The target is methylmalonyl-CoA epimerase from an unclassified Thermoanaerobacterium.

Target sequence: MIKKIDHIGIAVKSIEEASKFYEDVLGQKVVGIETLSSENLRTAFIKIGDIDIELLEATSSDSPVAKFIEKKGEGIQHIALEVDDIEASLEKLKSKGIRLIDEAPKTGAGGSKIAFVHPKSTNGVLLELCQR

Starting minibinder sequence: SREALVEELDRFLLEKMREVAEEEAAAEREGESEEARERRERRGGQYRAVLFFLAIPFTDADVEIFRRTIPFLEGEAQEKAWSFLERWLAAQ

The two are predicted to dock like this:
Amino acid sequence: MIKKIDHIGIAVKSIEEASKFYEDVLGQKVVGIETLSSENLRTAFIKIGDIDIELLEATSSDSPVAKFIEKKGEGIQHIALEVDDIEASLEKLKSKGIRLIDEAPKTGAGGSKIAFVHPKSTNGVLLELCQR
Amino acid sequence: SREALVEELDRFLLEKMREVAEEEAAAEREGESEEARERRERRGGQYRAVLFFLAIPFTDADVEIFRRTIPFLEGEAQEKAWSFLERWLAAQ
């Protein structure tokens, strides 16, 4: 089912400001700045080996990221696991009685298919399944 | 109990997410206007945003943040969110 950790999503107030640490201190390239209008987000990526750091900036106050920051401050918002077949993975989780936020895939960054698992089963961690 | 109130709203919104998914499947079979697709996607996004918010344990510190969130919901979901907030405050 799971291939690897695909990315770790970090809620930040400003992609440009957060990028300075990665670029200037760690020497890593920040790429792929993209607006996701349907989610009221801007995103950017830093490739670290086989996984990405995904910086998430809210573009409006009704964004889930804006609400996360108001409640918890900046920090890790979700962890994403890459799967081979997201529809089969979701059916398997449903058959085991796992609570899902998304029972069917939706389109994510870069045209990927994604779905969120409800944190009740994951000790409060927002877990994303993604298929590239 | 306050825990029960959170669970009640969570369950309600998860059912609304299932309805959105069913509407999407029907639209793939039967078609829909661009406007209908956009409205359905917006509703789903609103439900998901509240579900993410509730997944971090809800406390009194969250009341004013949540109050500002409720107007973005529409219809029955907004009514349920107002009811939740009122009952949360009353449950003390």

All structures and binding changes here are computed predictions, not laboratory measurements.

## Mutant 1: F58H, F72Y

Binder Phe58, in a loop, grazes target Lys71, while Phe72 on binder helix 3 rests against target Asp62. The model suggests that F58H with F72Y leaves affinity far lower than before. The binder can no longer be placed reliably, and the old contacts do not explain why. The starting design remains the parent sequence, the best so far and the base for further edits.

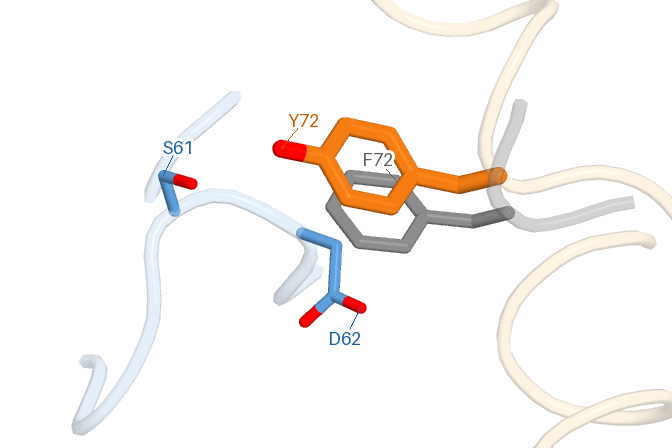
F72Y beside target Ser61 and Asp62, with the old side chain gray, the new one orange and target residues blue. Dashes in these pictures mark polar contacts in a single prediction; the discussion ignores those that don't recur across predictions.

## Mutant 2: F52M, P57E, F58Y

Phe52 on binder helix 2 nestles among target Pro64, Ile101, Phe116 and Leu126. In the binder's loop, Pro57 makes a backbone hydrogen bond to target Lys71, which Phe58 brushes. The variant complex is predicted to hold together far less tightly than that of the parent sequence, so the edits are dropped. Its geometry is uncertain. Flexible methionine may fill the hydrophobic patch less well than a ring, though the loop edits could also be responsible.

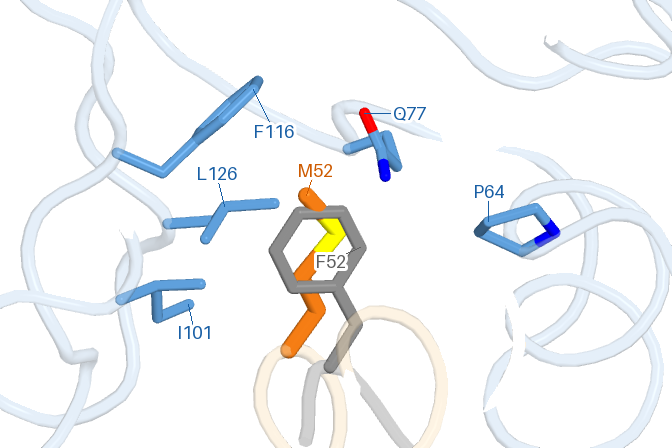
F52M among target Pro64, Gln77, Ile101, Phe116 and Leu126.

## Mutant 3: L14E

Leu14 on binder helix 1 lies against target Arg99 and His118. Compared with the parent sequence, the binder carrying L14E shows essentially no change in predicted affinity, and the edit is not kept. Glu14 retains both contacts, adding a salt bridge to the arginine and a hydrogen bond to the histidine, while binder Leu51 settles against target Ile101. The cost of stripping water from a carboxylate may cancel these gains.

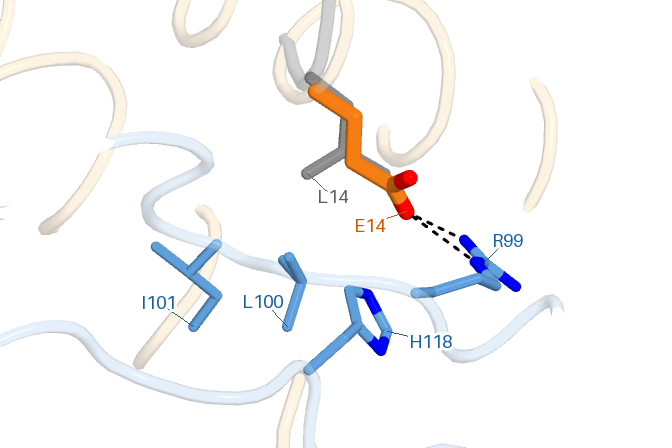
L14E beside target Arg99, Leu100, Ile101 and His118.

## Mutant 4: R18K, D62Y

Binder Arg18 on helix 1 and binder Asp62 on helix 3 form salt bridges with target Glu103 and Lys71, respectively. The model suggests that R18K with D62Y lowers affinity sharply, and the parent sequence stays. No dependable arrangement emerges. Tyrosine removes a charge and lysine shortens the reach of another, so either bridge may matter.

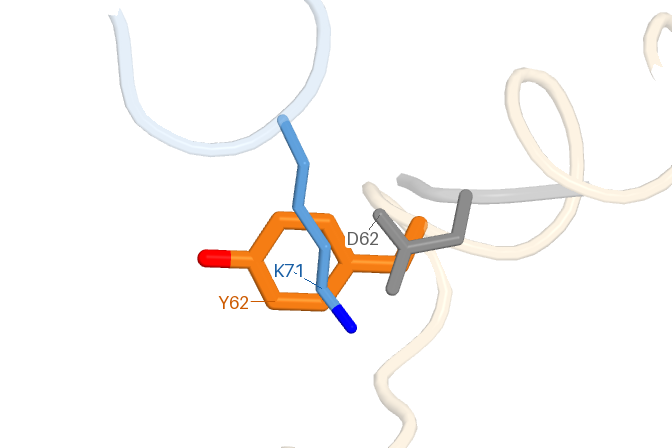
D62Y beside target Lys71.

## Mutant 5: L14E, A49F

Binder Leu14 touches target Arg99 and His118, and Ala49 on binder helix 2 sits against target Pro64. The L14E, A49F variant is expected to bind much less tightly than the parent sequence and is discarded. Its contacts are unresolved. Since L14E alone is neutral, A49F is the likely cause, perhaps because a ring cannot fit where a methyl group meets the proline.

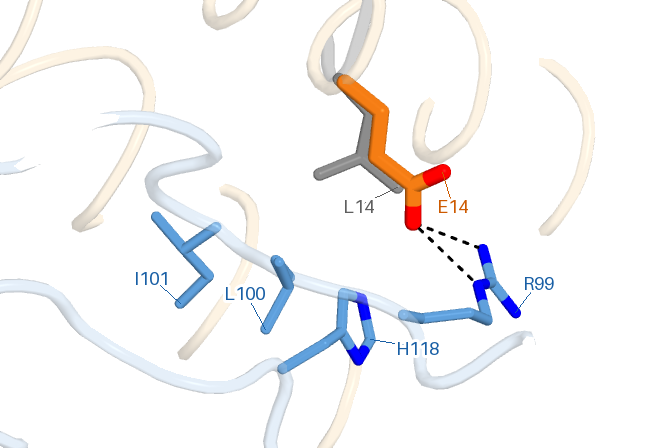
L14E with target Arg99, Leu100, Ile101 and His118.

## Mutant 6: R11P, R18M

On binder helix 1, Arg11 sits near the like-charged target Arg99, and Arg18 pairs with target Glu103. Against the parent sequence, the binder carrying R11P and R18M shows a large loss of predicted affinity, so neither edit is kept. The model finds no trustworthy placement. Proline may distort the helix, and methionine cannot form the salt bridge.

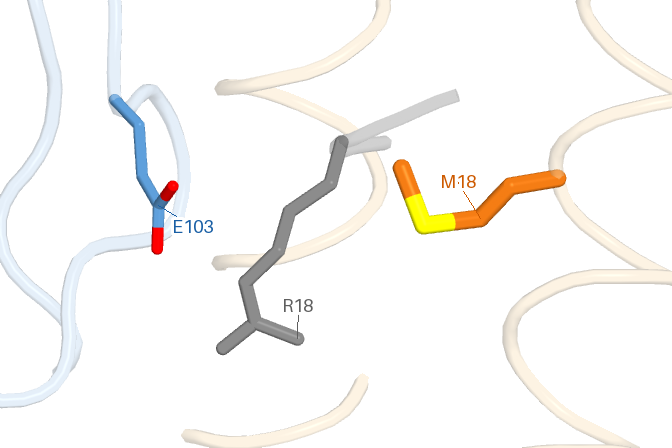
R18M near target Glu103, with the variant overlaid on the parent sequence's pose.

## Mutant 7: R48Q, F58A

Arg48 on binder helix 2 lies along target Ile101 and Lys106 and bridges to target Asp102; binder Phe58 skims target Lys71. The model suggests that R48Q with F58A leaves affinity much lower, and both are dropped. The docking is unclear. Losing the bridge could be the reason, but every mutant replacing Phe58 fares badly, so that ring may support the binder's fold.

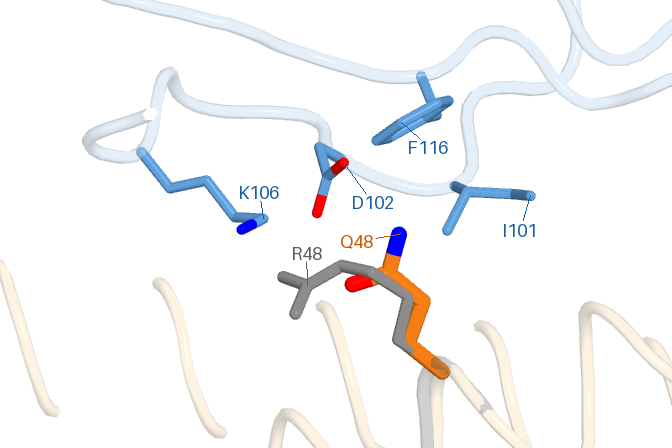
R48Q near target Ile101, Asp102, Lys106 and Phe116, overlaid on the parent sequence's pose.

## Mutant 8: E7K, F52M

Glu7 on binder helix 1 forms salt bridges with target Arg99 and Lys120, while binder Phe52 occupies the target's hydrophobic patch. The E7K, F52M variant is predicted to bind less tightly than the parent sequence, which stands. Its position on the target is uncertain. Charge repulsion at Lys7 and loss of the aromatic ring are both plausible causes.

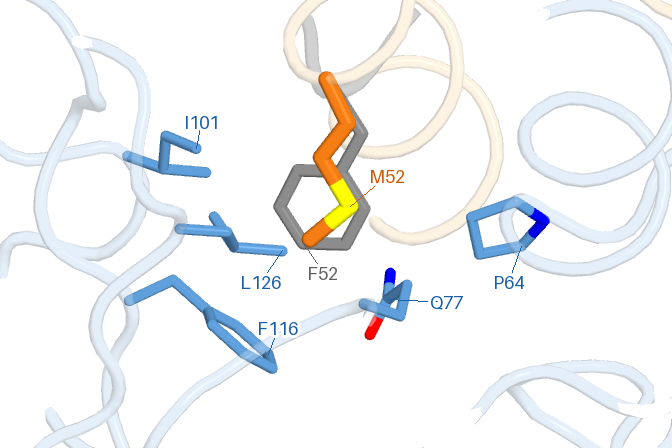
F52M with target Pro64, Gln77, Ile101, Phe116 and Leu126.

## Mutant 9: M17F, D62L, I65K

Met17 on binder helix 1 just reaches target Ile101 and Asp102. On binder helix 3, Asp62 pairs with target Lys71 and Ile65 leans on target Glu70. Relative to the parent sequence, this mutant shows a steep loss of computed affinity and is set aside. No reliable contacts can be read. It shares the loss of binder Asp62 with mutant 4, hinting that this charge matters.

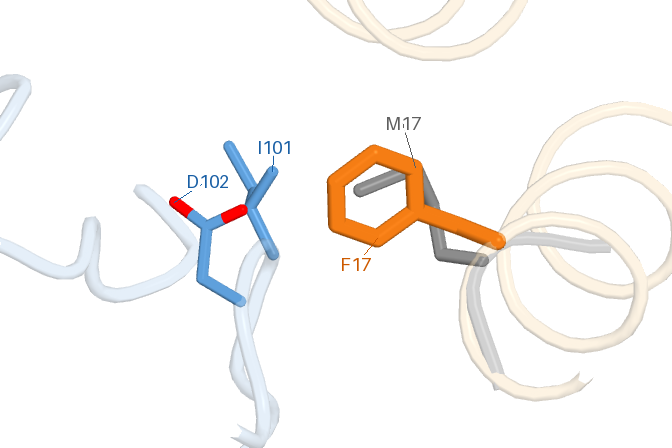
M17F near target Ile101 and Asp102, overlaid on the parent sequence's pose.

## Mutant 10: D10W, D62Q

Asp10 on binder helix 1 bridges to target Arg99 and hydrogen-bonds to target His118; binder Asp62 pairs with target Lys71. The model suggests that D10W with D62Q greatly reduces affinity, so both are rejected. The complex is poorly defined. Each edit removes an acid facing a basic residue, and tryptophan may also crowd its site.

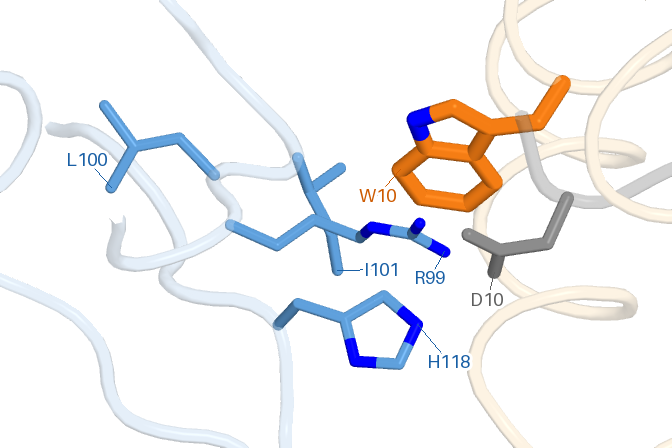
D10W beside target Arg99, Leu100, Ile101 and His118.

## Mutant 11: L14Q, L51E, F53R

Binder Leu14 meets target Arg99 and His118. On binder helix 2, Leu51 grazes target Ile101, and Phe53 lies against target Lys67 and Lys71, with a backbone hydrogen bond to the latter. The variant is modelled as binding far less tightly than the parent sequence and is dropped. It has no clear binding mode. Arginine between lysines may be repelled, and glutamate probably suits a hydrophobic neighbor poorly.

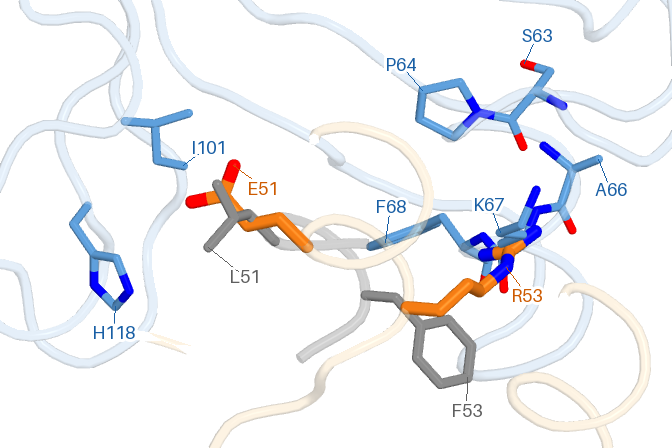
F53R and L51E near target Pro64, Lys67, Phe68, Ile101 and His118, overlaid on the parent sequence's pose.

## Mutant 12: E7R, I65V

Binder Glu7 pairs with target Arg99 and Lys120, and binder Ile65 touches target Glu70. Compared with the parent sequence, the binder carrying E7R and I65V shows a large predicted loss of affinity and is not kept. Its placement is unreliable. As with E7K, a positive charge facing basic residues is a plausible cause, though the smaller valine may contribute.

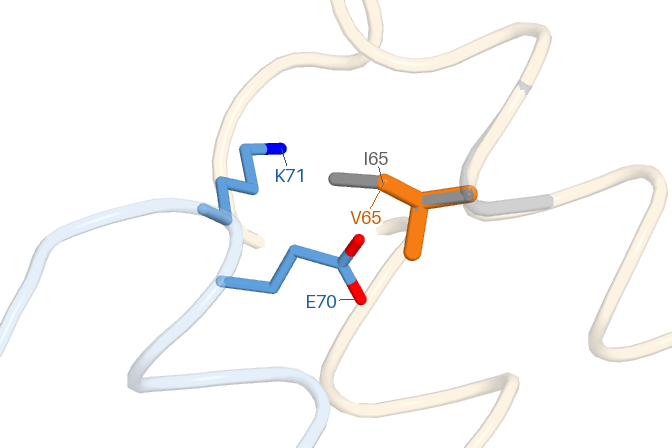
I65V beside target Glu70 and Lys71.

## Mutant 13: G45R, A55G

On binder helix 2, Gly45 has no lasting contact with the target, and Ala55 rests on target Pro119. The model suggests that G45R with A55G leaves affinity higher than before, making this the new parent sequence.

Arg45 hydrogen-bonds to the backbone of target Ser38, lies along target Glu39 and Asn40, and forms a salt bridge with target Asp62. Gly55 only brushes target Pro119 and Gly124, while binder Leu51 and Phe72 gain contacts with target Ile101 and Lys67, respectively. Arginine's reach into an acidic region probably explains the gain, although neither edit is tested alone.

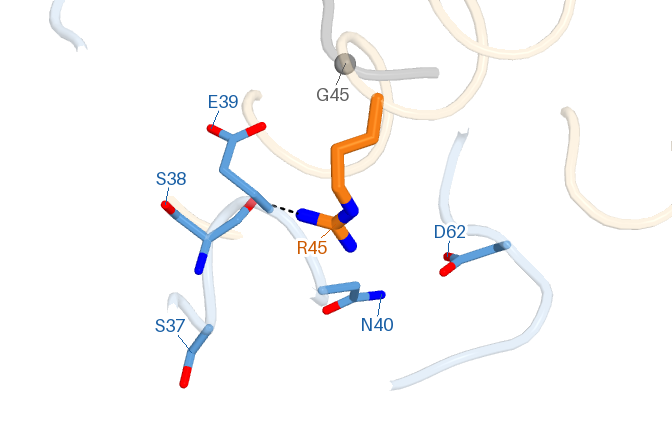
G45R beside target Ser37, Ser38, Glu39, Asn40 and Asp62.

## Mutant 14: Q46R

Gln46 on binder helix 2 makes glancing contact with target Asp62. The Q46R variant is predicted to bind more tightly than the parent sequence and replaces it. Arg46 presses against that aspartate and forms a salt bridge. The longer, positive side chain likely turns a marginal contact into a useful one, alongside binder Arg45.

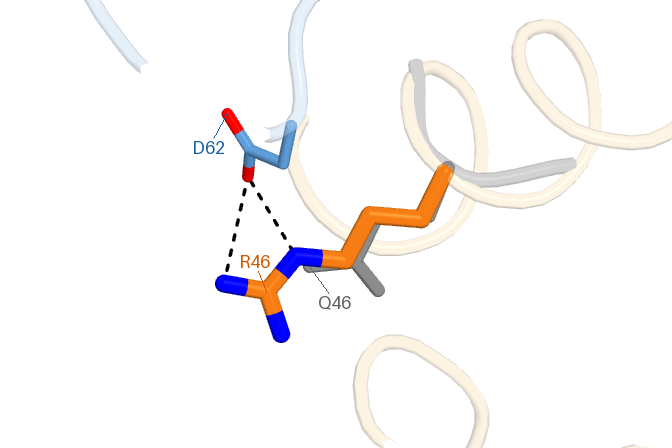
Q46R beside target Asp62.

## Mutant 15: E7D, R42G, I56L

Binder Glu7 bridges to target Arg99 and Lys120, and Arg42 on binder helix 2 skims target Asp62. Ile56 in the binder's loop contacts target Phe68, Lys71 and Lys72. With all three edits, predicted affinity is about unchanged from the parent sequence, which stays.

Asp7 keeps both bridges, suggesting that charge matters more than length there. Gly42 makes no stable contact, and Leu56 loses target Phe68 but retains both lysines and the backbone hydrogen bond to target Lys71. Binder Arg45 picks up target Ser63. These changes may be minor or may offset one another.

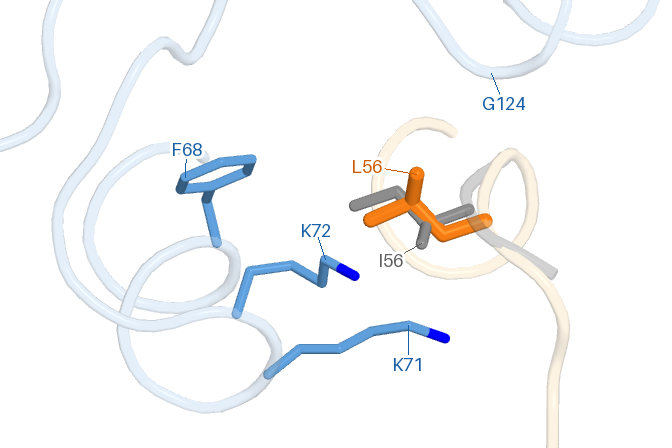
I56L among target Phe68, Lys71, Lys72 and Gly124.

## Mutant 16: A26R, G44A, G55A

Binder Ala26 on helix 1 and Gly44 on helix 2 make no persistent target contact; binder Gly55 grazes target Pro119 and Gly124. The model suggests that A26R, G44A and G55A together raise affinity, and all enter the parent sequence. The restored Ala55 again rests on target Pro119, while Arg26 and Ala44 stay out of contact. Recovered packing or alanine's stronger preference for helices may help, but the contributions cannot be separated.

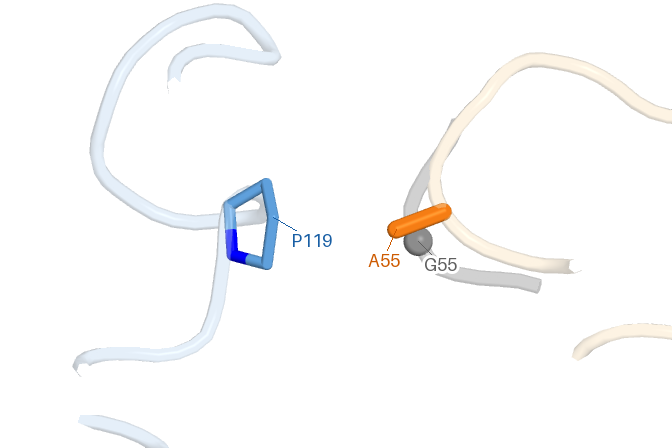
G55A beside target Pro119.

## Mutant 17: R11E

Arg11 on binder helix 1 lies close to another positive charge, target Arg99. The R11E variant is predicted to bind about as tightly as the parent sequence and is not adopted. Glu11 forms a salt bridge with that arginine, which may add little because binder Glu7 and Asp10 already engage it.

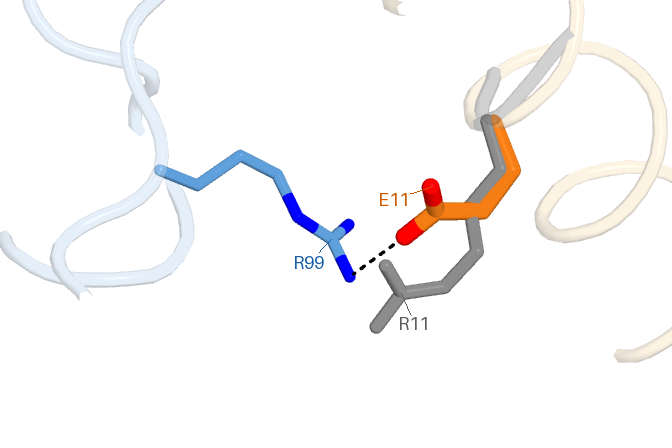
R11E beside target Arg99.

## What the predictions favor

The best design is mutant 16, which differs from the start by A26R, G44A, G45R and Q46R. It is predicted to bind far better than the starting design, with a confidently modelled interface.

Final sequence: SREALVEELDRFLLEKMREVAEEEARAEREGESEEARERRERRARRYRAVLFFLAIPFTDADVEIFRRTIPFLEGEAQEKAWSFLERWLAAQ

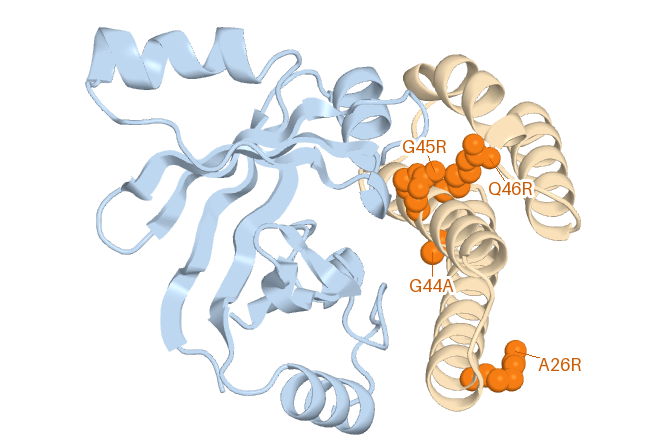
The final complex, with the target pale blue, the binder pale orange and side chains that differ from the start as orange spheres.

The predictions favor a hydrophobic center on binder helix 2: aromatic Phe52 against target Pro64, Ile101, Phe116 and Leu126, flanked by small alanines at 49 and 55. Binder Phe53 and Ile56 add nonpolar contact around target Lys71.

Around this center, they favor complementary charges. Binder arginines at 45 and 46 face target Asp62, with Q46R the only gain isolated to one edit, and those at 18 and 48 face target Glu103 and Asp102. Binder acids at 7 and 10 meet target Arg99, and the acid at 62 meets target Lys71. Further acids at binder positions 11 or 14 bring no predicted benefit.

Although the losses all come from combined edits, the predictions argue against bulk at binder position 49, positive charge at 7, proline within helix 1, replacing the phenylalanines at 52, 53 or 58, and removing established salt bridges.